Scientist: The target is a DUF2384 domain-containing protein from Stenotrophomonas, possibly just one domain of it.

Target sequence: MMTIPTDELSREELSGSALRAFFNLAARWQLSGPQQRALLGSPPDAFYEAWARGAYEHIDAEVLVRISYLLGIYKALHILLPDPIQADGWIRRPNMAPMFAGNTVLDFICRGGLRELRDVRSYLDGQHVST

Starting antibody Fv, numbered sequentially along each chain: VH: QVQLVQSGAEVKKPGASVKVSCKASGYTSPISEISWVRQAPGQGLEWMGVIDPEGNTTYAQKLQGRVTMTTDTSTSTAYMELRSLRSDDTAVYYCARTAFFIMNVWGQGTTVTVSS VL: DIQMTQSPSSLSASVGDRVTITCRASEDISIFLSWYQQKPGKAPKLLIYAANLLQTGVPSRFSGSGSGTDFTLTISSLQPEDFATYYCQQDLRGYTFGQGTKLEIK

Modelled complex:
Amino acid sequence: MMTIPTDELSREELSGSALRAFFNLAARWQLSGPQQRALLGSPPDAFYEAWARGAYEHIDAEVLVRISYLLGIYKALHILLPDPIQADGWIRRPNMAPMFAGNTVLDFICRGGLRELRDVRSYLDGQHVST
Amino acid sequence: QVQLVQSGAEVKKPGASVKVSCKASGYTSPISEISWVRQAPGQGLEWMGVIDPEGNTTYAQKLQGRVTMTTDTSTSTAYMELRSLRSDDTAVYYCARTAFFIMNVWGQGTTVTVSS
Amino acid sequence: DIQMTQSPSSLSASVGDRVTITCRASEDISIFLSWYQQKPGKAPKLLIYAANLLQTGVPSRFSGSGSGTDFTLTISSLQPEDFATYYCQQDLRGYTFGQGTKLEIK
Repeated sequence: MMTIPTDELSREELSGSALRAFFNLAARWQLSGPQQRALLGSPPDAFYEAWARGAYEHIDAEVLVRISYLLGIYKALHILLPDPIQADGWIRRPNMAPMFAGNTVLDFICRGGLRELRDVRSYLDGQHVST
Repeated sequence: QVQLVQSGAEVKKPGASVKVSCKASGYTSPISEISWVRQAPGQGLEWMGVIDPEGNTTYAQKLQGRVTMTTDTSTSTAYMELRSLRSDDTAVYYCARTAFFIMNVWGQGTTVTVSS
Repeated sequence: DIQMTQSPSSLSASVGDRVTITCRASEDISIFLSWYQQKPGKAPKLLIYAANLLQTGVPSRFSGSGSGTDFTLTISSLQPEDFATYYCQQDLRGYTFGQGTKLEIK
């Protein structure tokens, strides 16, 4: 235990905190199990199921980055849309902006990878117009 | 064990400036932010501002115009400079890393004393 | 800036008591609320984030509740090591803190 490198211990602590925050977000966005798996990068079912019941282990760094983008999107929405009903529902509303082309943002990020998460984050940052 | 190591205590005169450093080690998330928080003797915590990995800053309104926060990514070090010091700027200054909306890693604190 | 108001400012309780501390935000902050414990001479320690999520390594006697503007920290059975000052903090826009609640153990 005393021989565990500091960066490994920090990552274990962050992984648990990140996953708990993700599942909280998933409930707020009313995500299905398949949607949750997709947003986490389609991990093997056994890993996803363990995480969902609170049995956290080291997760891949990409999963942590995905969660960071998702939490950032959630926060940006609540800054932009003070009405929590509108903020929490935004990801499911059809969006006519060119990059979404009438699809929901949820579909866009569930079918996509890390790039699509980054693109949505950037889109929302543009909506804030000079902070 | 602290993963954020801050520079040492400072004694300054009114009107001077102070620049506190905060060196990070260990795991680094590309979206980790560094916040600065101070605490005057016997008082509560006061958030001063935050800087993100891209260098964007948000400062507490009370300190706007007197504070500058920067980072040096090559050394994983964040800096907070407070100008035009007054005696009521005497405080312990903390840096804290924010990831996933939590400040879970704090520096050891830097005491800044402003006296004539 | 979003203002955070804690109640009470101080409180005395006995070991084993149930203690509650409240925090009110000046505007709707959804779930973007954290609770910290600070002992004298130490940096603050995170207890609760996202209003009700317990940080790793924090005893289960601590719990958080609320959303929107009204939030509560509860210690279900007070222990001697819980003597400290407690802060709420919003993290929707910036990271402003409440004024603190000093908890004294009788």

Colleague: Every structure here, and every gain, loss or lack of change in binding, is a computational estimate rather than a measurement.

Scientist: Classify the predicted effect of VH p.Tyr27Trp on binding as increased, decreased or unchanged.

Colleague: Essentially unchanged. Tyr27, in CDR-H1, rests against target Leu14, whereas the bulkier tryptophan finds no lasting contact. Meanwhile VH Ile31 gains contact with target Leu64 and Val65, so one hydrophobic interaction may make up for another. The starting design remains the running best.

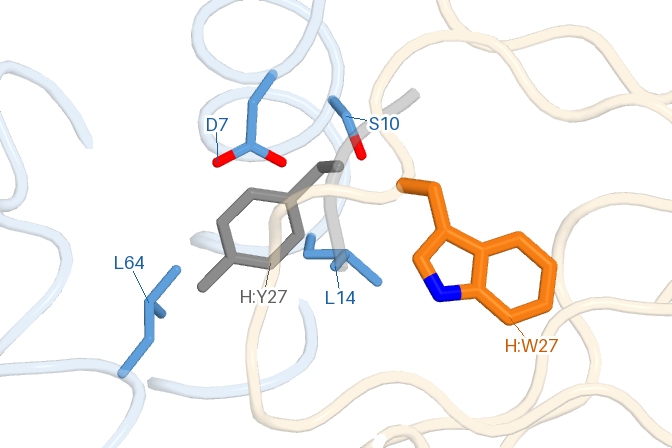
VH p.Tyr27Trp near target Asp7, Ser10, Leu14 and Leu64, with the old side chain in gray, the new one in orange and target residues in blue. Dashes in these pictures mark polar contacts in a single prediction; the text follows the consensus of the predictions, so the two can differ.

Scientist: Does the mutant VH p.Pro30Leu + VL p.Tyr49Leu gain or lose affinity compared with the running best?

Colleague: It is predicted to lose a great deal. VH Pro30, in CDR-H1, lies against target Val65. VL Tyr49, a framework residue, leans on target Ser17 and hydrogen-bonds to its backbone and to target Arg20. The mutant cannot be placed reliably, so its contacts are unknown. Leucine lacks tyrosine's hydroxyl, and replacing proline could loosen the loop, so either substitution might be responsible. Neither is kept.

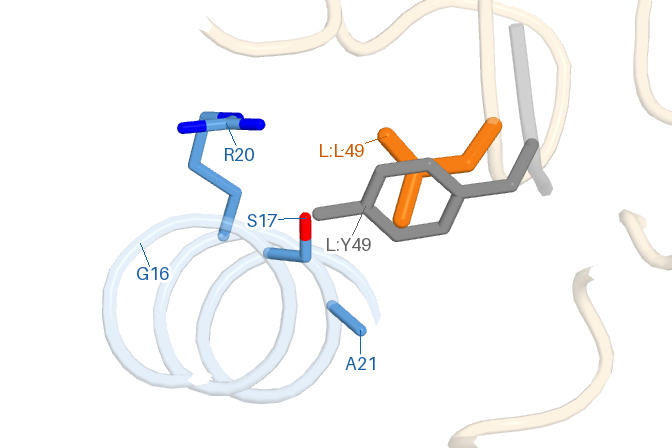
VL p.Tyr49Leu, with target Gly16, Ser17, Arg20 and Ala21.

Scientist: Would VH p.Asn104Asp hurt how this binder sticks to the target?

Colleague: No, it should help, according to the prediction. This CDR-H3 residue only grazes target Leu14, as either asparagine or aspartate, so the contacts don't explain the gain. Aspartate keeps nearly the same shape while adding a negative charge, which might influence how the loop sits. This mutant becomes the running best.

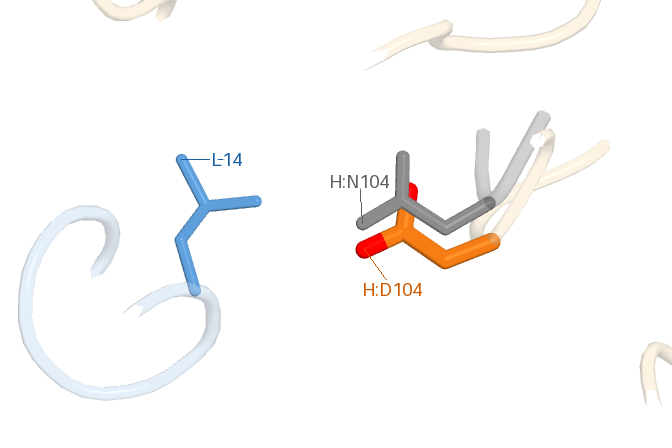
VH p.Asn104Asp beside target Leu14.

Scientist: What's VH p.Ile102Lys likely to do to binding?

Colleague: Likely diminish it sharply. Ile102, in CDR-H3, just brushes target Ser17. Lysine forms a hydrogen bond to that serine, but VL Ile31 loses its contact with target Arg28. Perhaps the isoleucine supports the loop, or the new charge is costly to shield from water. A new hydrogen bond need not mean a better design, and Ile102 stays.

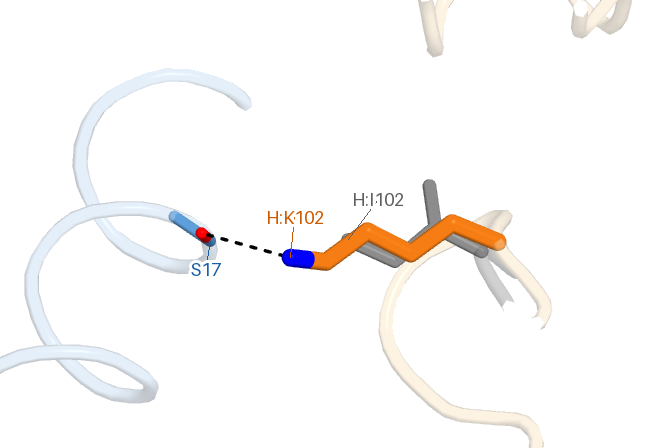
VH p.Ile102Lys beside target Ser17.

Scientist: Is the effect of VH p.Ser32Gly + VL p.Tyr49Ile on affinity positive, negative or null?

Colleague: Strongly negative, as modelled. VH Ser32, in CDR-H1, has no persistent target contact, and glycine only skims target Thr3. Isoleucine at VL 49 gives up the tyrosine's hydrogen bonds to target Ser17 and Arg20, retaining only faint contact with Ser17. VL Gln55 picks up a hydrogen bond to Arg20, while VH Ile31 leaves target Ser68.

Both aliphatic replacements for Tyr49 accompany large predicted losses, suggesting that this polar patch suits the ring and its hydroxyl. Each comes with another substitution, though, so the cause isn't isolated. The running best stands.

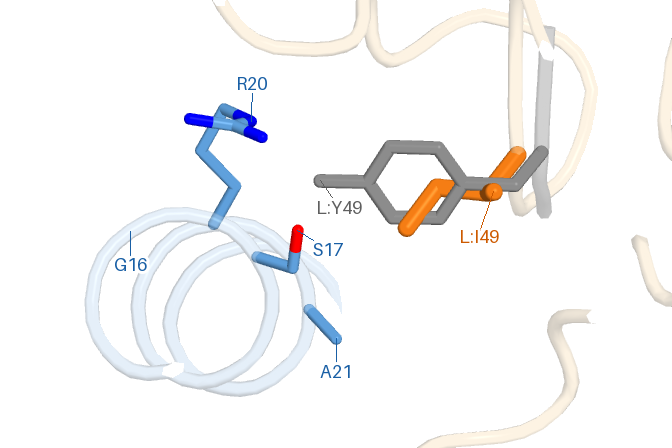
VL p.Tyr49Ile, with target Gly16, Ser17, Arg20 and Ala21.

Scientist: How does VL p.Asp91Trp + p.Leu92Ser look for binding?

Colleague: Promising: predicted binding improves. Both positions are in CDR-L3. Asp91 hydrogen-bonds to target Lys75 through its backbone, and tryptophan preserves that bond while also lying against the lysine. Ser92 gives up the leucine's contacts with target His78 and Ile79 but adds its own backbone hydrogen bond to Lys75. VH Phe101 also gains contact with target Gly72.

An aromatic ring can cover the hydrocarbon part of a lysine, which may be worth more here than an opposite charge. This mutant can't divide the credit between its substitutions, and both go into the new running best.

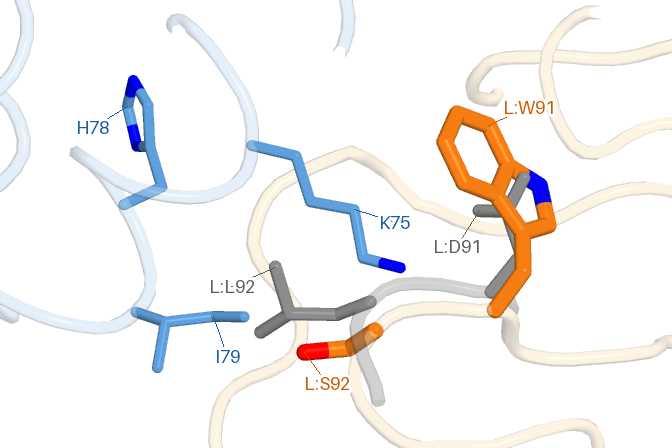
VL p.Asp91Trp + p.Leu92Ser, with target Lys75, His78 and Ile79.

Scientist: Classify the effect of VL p.Leu53Thr on binding as increased, decreased or unchanged.

Colleague: Greatly decreased, by prediction. Leu53, in CDR-L2, nestles against target Ala21 and Asn24 on a helix. With threonine, no dependable binding arrangement emerges. The shorter, more polar side chain presumably cannot cover that surface as leucine does. Leu53 is retained.

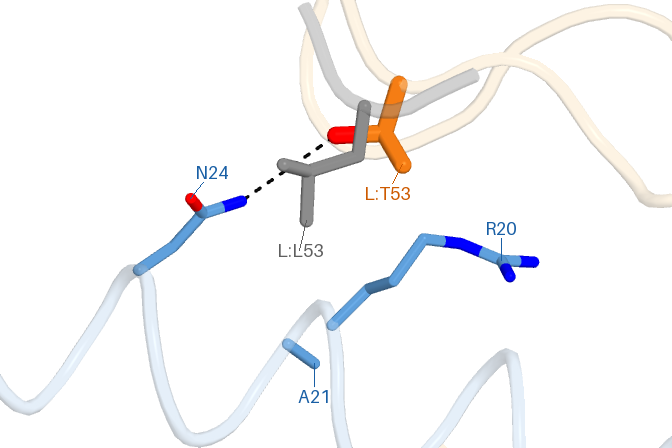
VL p.Leu53Thr, with target Arg20, Ala21 and Asn24.

Scientist: Does the VH p.Glu33Asp mutant gain or lose affinity compared with the running best?

Colleague: It gains predicted affinity. Glu33, in CDR-H1, has no stable contact with the target, whereas aspartate hydrogen-bonds to Thr3 in the target's N-terminal loop. The charge is the same, so the shorter reach probably positions the carboxylate better.

The binder also shifts on the target. VH Val2, in the framework, now meets target Leu9 and Glu13 and makes a backbone hydrogen bond to Glu13, while VH Ile31 leaves target Val65 and Ser68. The benefit may come from that whole rearrangement. This is the new running best.

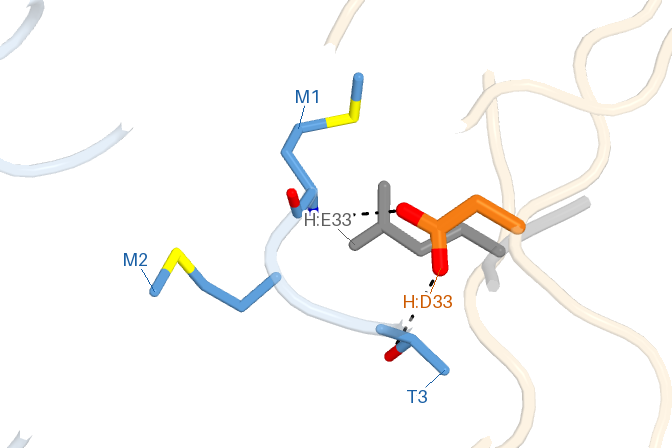
VH p.Glu33Asp, with target Met1, Met2 and Thr3.

Scientist: Would VH p.Phe101Lys + VL p.Tyr95Leu hurt how the binder sticks?

Colleague: Yes, it's predicted to hurt badly. VH Phe101, in CDR-H3, covers target Leu71, Gly72 and Lys75, while VL Tyr95, in CDR-L3, makes no sustained target contact. The mutant's position on the target is too uncertain to interpret. Lysine would bring a positive charge to a largely nonpolar patch beside another lysine, a plausible cause, but Tyr95 might also support the neighbouring loops. Both substitutions are dropped.

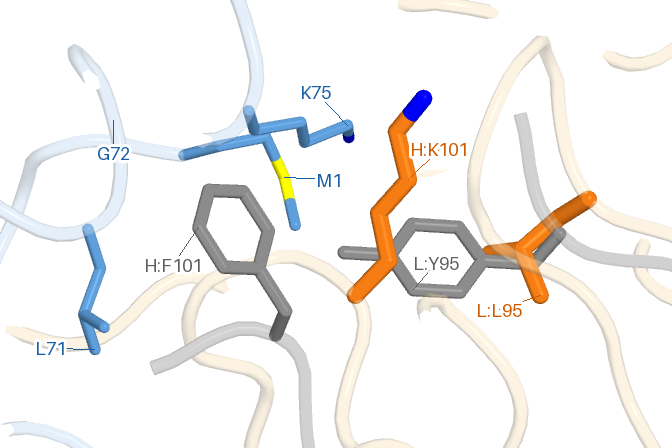
VH p.Phe101Lys + VL p.Tyr95Leu laid onto the earlier design's pose, with target Met1, Leu71, Gly72 and Lys75.

Scientist: What's VH p.Ala99Ser + p.Phe101Trp likely to do to binding?

Colleague: Likely weaken it considerably. In CDR-H3, Ala99 sits against target Leu14, which the more polar serine hardly reaches. Trp101 keeps the phenylalanine's contact with target Leu71 but loses Gly72 and Lys75. VH Asp104, which lies against Leu14 in the running best, loses that contact, and VL Ser92 loses its backbone hydrogen bond to Lys75.

Together with the lysine mutant, this suggests that position 101 needs a nonpolar side chain of about phenylalanine's size, although neither mutant changes it alone. The running best is unchanged.

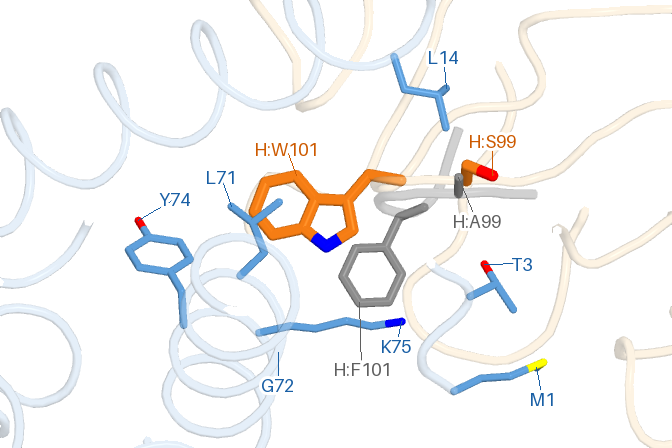
VH p.Ala99Ser + p.Phe101Trp, with target Met1, Thr3, Leu14, Leu71, Gly72, Tyr74 and Lys75.

Scientist: Is the effect of VL p.Trp91Gln on affinity positive, negative or null?

Colleague: Negative, and the computed loss is large. Glutamine keeps the backbone hydrogen bond to target Lys75 but loses the ring's contact with it. Farther away, VH Val2 parts from target Leu9, and VH Asp104 from target Leu14. As a lone substitution, this supports a role for the tryptophan side chain itself, probably in covering the lysine and steadying the binder's orientation. Trp91 stays.

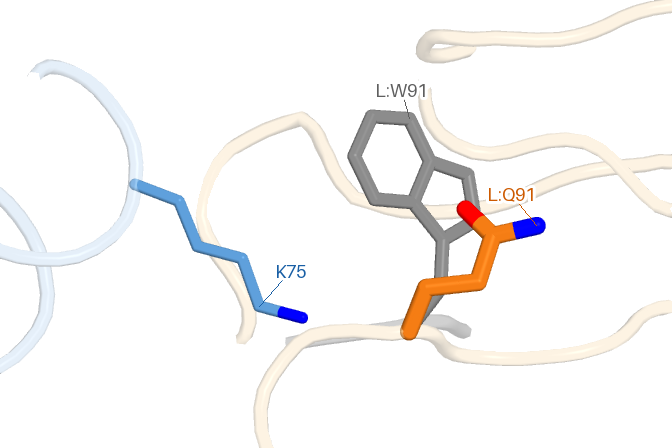
VL p.Trp91Gln beside target Lys75.

Scientist: How does VH p.Pro53Val look for binding?

Colleague: Unremarkable, with predicted binding about the same. Pro53, in CDR-H2, touches target Thr3, and so does valine. Both are compact and nonpolar, which seems sufficient here. With no clear gain, the running best keeps proline.

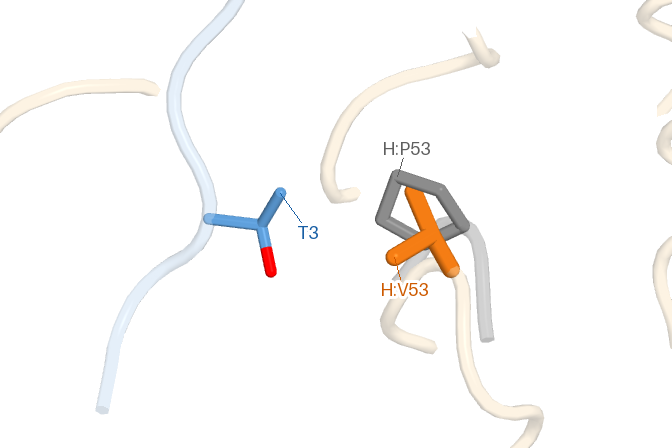
VH p.Pro53Val beside target Thr3.

Scientist: Classify the effect of VL p.Ile31Lys on binding as increased, decreased or unchanged.

Colleague: Decreased, by a wide predicted margin. Ile31, in CDR-L1, fits against target Arg28 and Tyr74. The lysine mutant yields no trustworthy complex, so I can only infer that losing the branched hydrophobic surface and putting a positive charge near arginine are unfavorable. Ile31 remains.

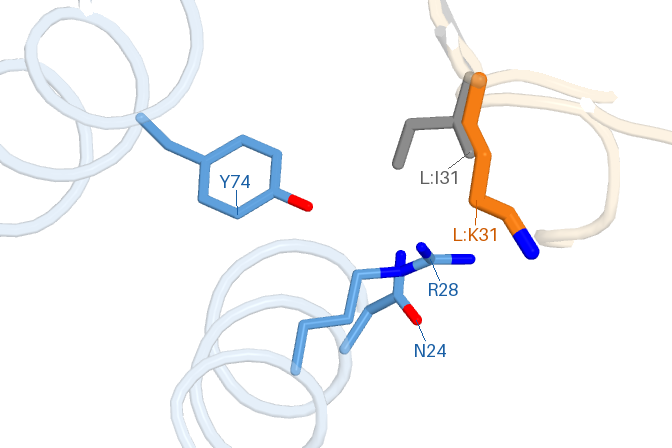
VL p.Ile31Lys laid onto the earlier design's pose, with target Asn24, Arg28 and Tyr74.

Scientist: Does the VL p.Ser92Asp mutant gain or lose affinity against the running best?

Colleague: It is expected to lose heavily. Ser92 hydrogen-bonds to target Lys75 through its backbone, and with aspartate the binder has no clear placement. A nearby lysine doesn't guarantee a salt bridge. The carboxylate might instead be crowded or poorly hydrated near target His78 and Ile79, where the original leucine sits in the starting design. Ser92 is kept.

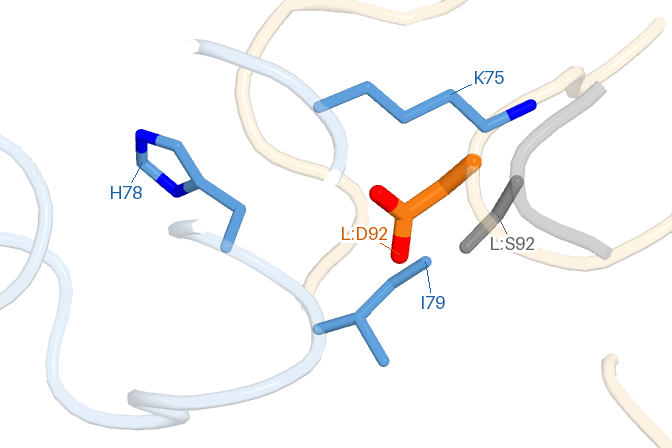
VL p.Ser92Asp, with target Lys75, His78 and Ile79.

Scientist: Would VH p.Thr28Ile + VL p.Ser92Leu hurt how the binder sticks?

Colleague: Yes, it's predicted to hurt a lot. VH Thr28, in CDR-H1, lightly touches target Asp7, and isoleucine holds no regular contact. Restoring VL Leu92 recovers contact with target His78 and Ile79 while keeping the backbone hydrogen bond to Lys75. However, the binder shifts: VH Ile31 returns to target Val65 and Ser68, and VH Val2 loses its hold on target Leu9 and Glu13.

That reverses much of the rearrangement seen with VH Asp33, which may outweigh the local gain. Either substitution could drive the shift, and neither is carried forward.

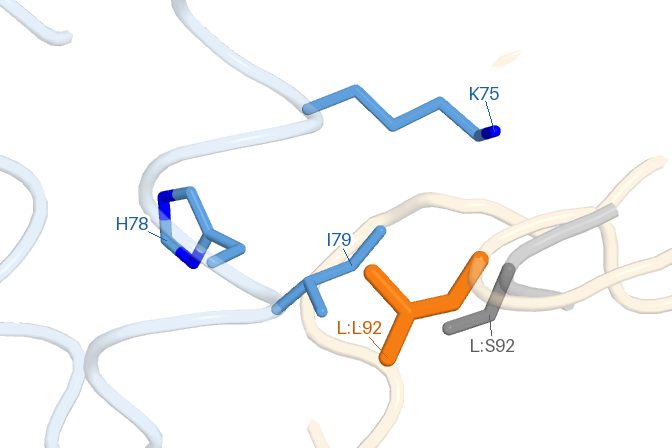
VL p.Ser92Leu, with target Lys75, His78 and Ile79.

Scientist: Which design is best overall?

Colleague: The one carrying VH p.Glu33Asp + p.Asn104Asp and VL p.Asp91Trp + p.Leu92Ser. It is predicted to bind far better than the starting design, and its interface is modelled with confidence.

Its sequence is: VH: QVQLVQSGAEVKKPGASVKVSCKASGYTSPISDISWVRQAPGQGLEWMGVIDPEGNTTYAQKLQGRVTMTTDTSTSTAYMELRSLRSDDTAVYYCARTAFFIMDVWGQGTTVTVSS VL: DIQMTQSPSSLSASVGDRVTITCRASEDISIFLSWYQQKPGKAPKLLIYAANLLQTGVPSRFSGSGSGTDFTLTISSLQPEDFATYYCQQWSRGYTFGQGTKLEIK

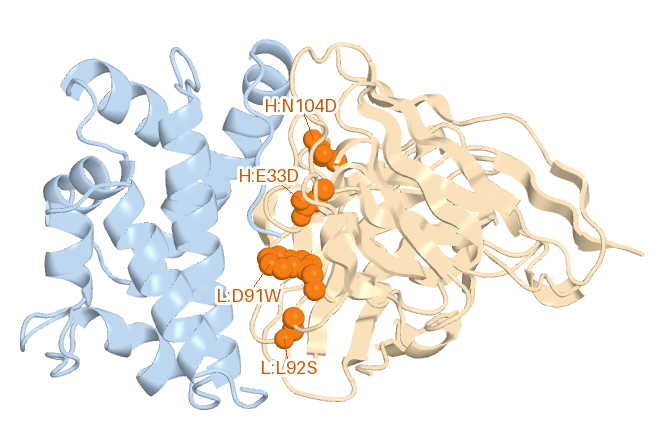
The whole final complex, with the target in pale blue, the binder in pale orange and the side chains that differ from the start as orange spheres.

Scientist: So what does this target want from a binder?

Colleague: The predictions favor a hydrophobic center supplied by CDR-H3. VH Phe100, never substituted here, contacts target Ile4, Leu14, Ala18, Leu64, Ile67, Ser68 and Leu71. Beside it, VH Phe101 covers target Leu71, Gly72 and Lys75, and the small VH Ala99 meets target Leu14.

Around target Lys75, they favor a large aromatic at VL 91 and a small, neutral serine at VL 92, both hydrogen-bonding through the backbone, with VL Phe32 against target Tyr74, Lys75 and His78. Aliphatic side chains suit VL 31, facing target Arg28 and Tyr74, and VL 53, facing target Ala21 and Asn24. Target Ser17 and Arg20 take hydrogen bonds from VL Tyr49 and Gln55.

At the target's N-terminal end, they favor the short aspartate at VH 33 and proline or valine at VH 53, both meeting Thr3, in an orientation that brings VH Val2 to target Leu9 and Glu13. VH Arg97 forms a salt bridge with that glutamate. Aspartate is preferred to asparagine at VH 104 for unclear reasons, despite ending up near Glu13's like charge.

The predictions argue against lysine at VH 102 or VL 31, threonine at VL 53, glutamine at VL 91 and aspartate at VL 92. Less certainly, since those substitutions come paired with others, they also discourage replacing VL Tyr49 or VH Phe101.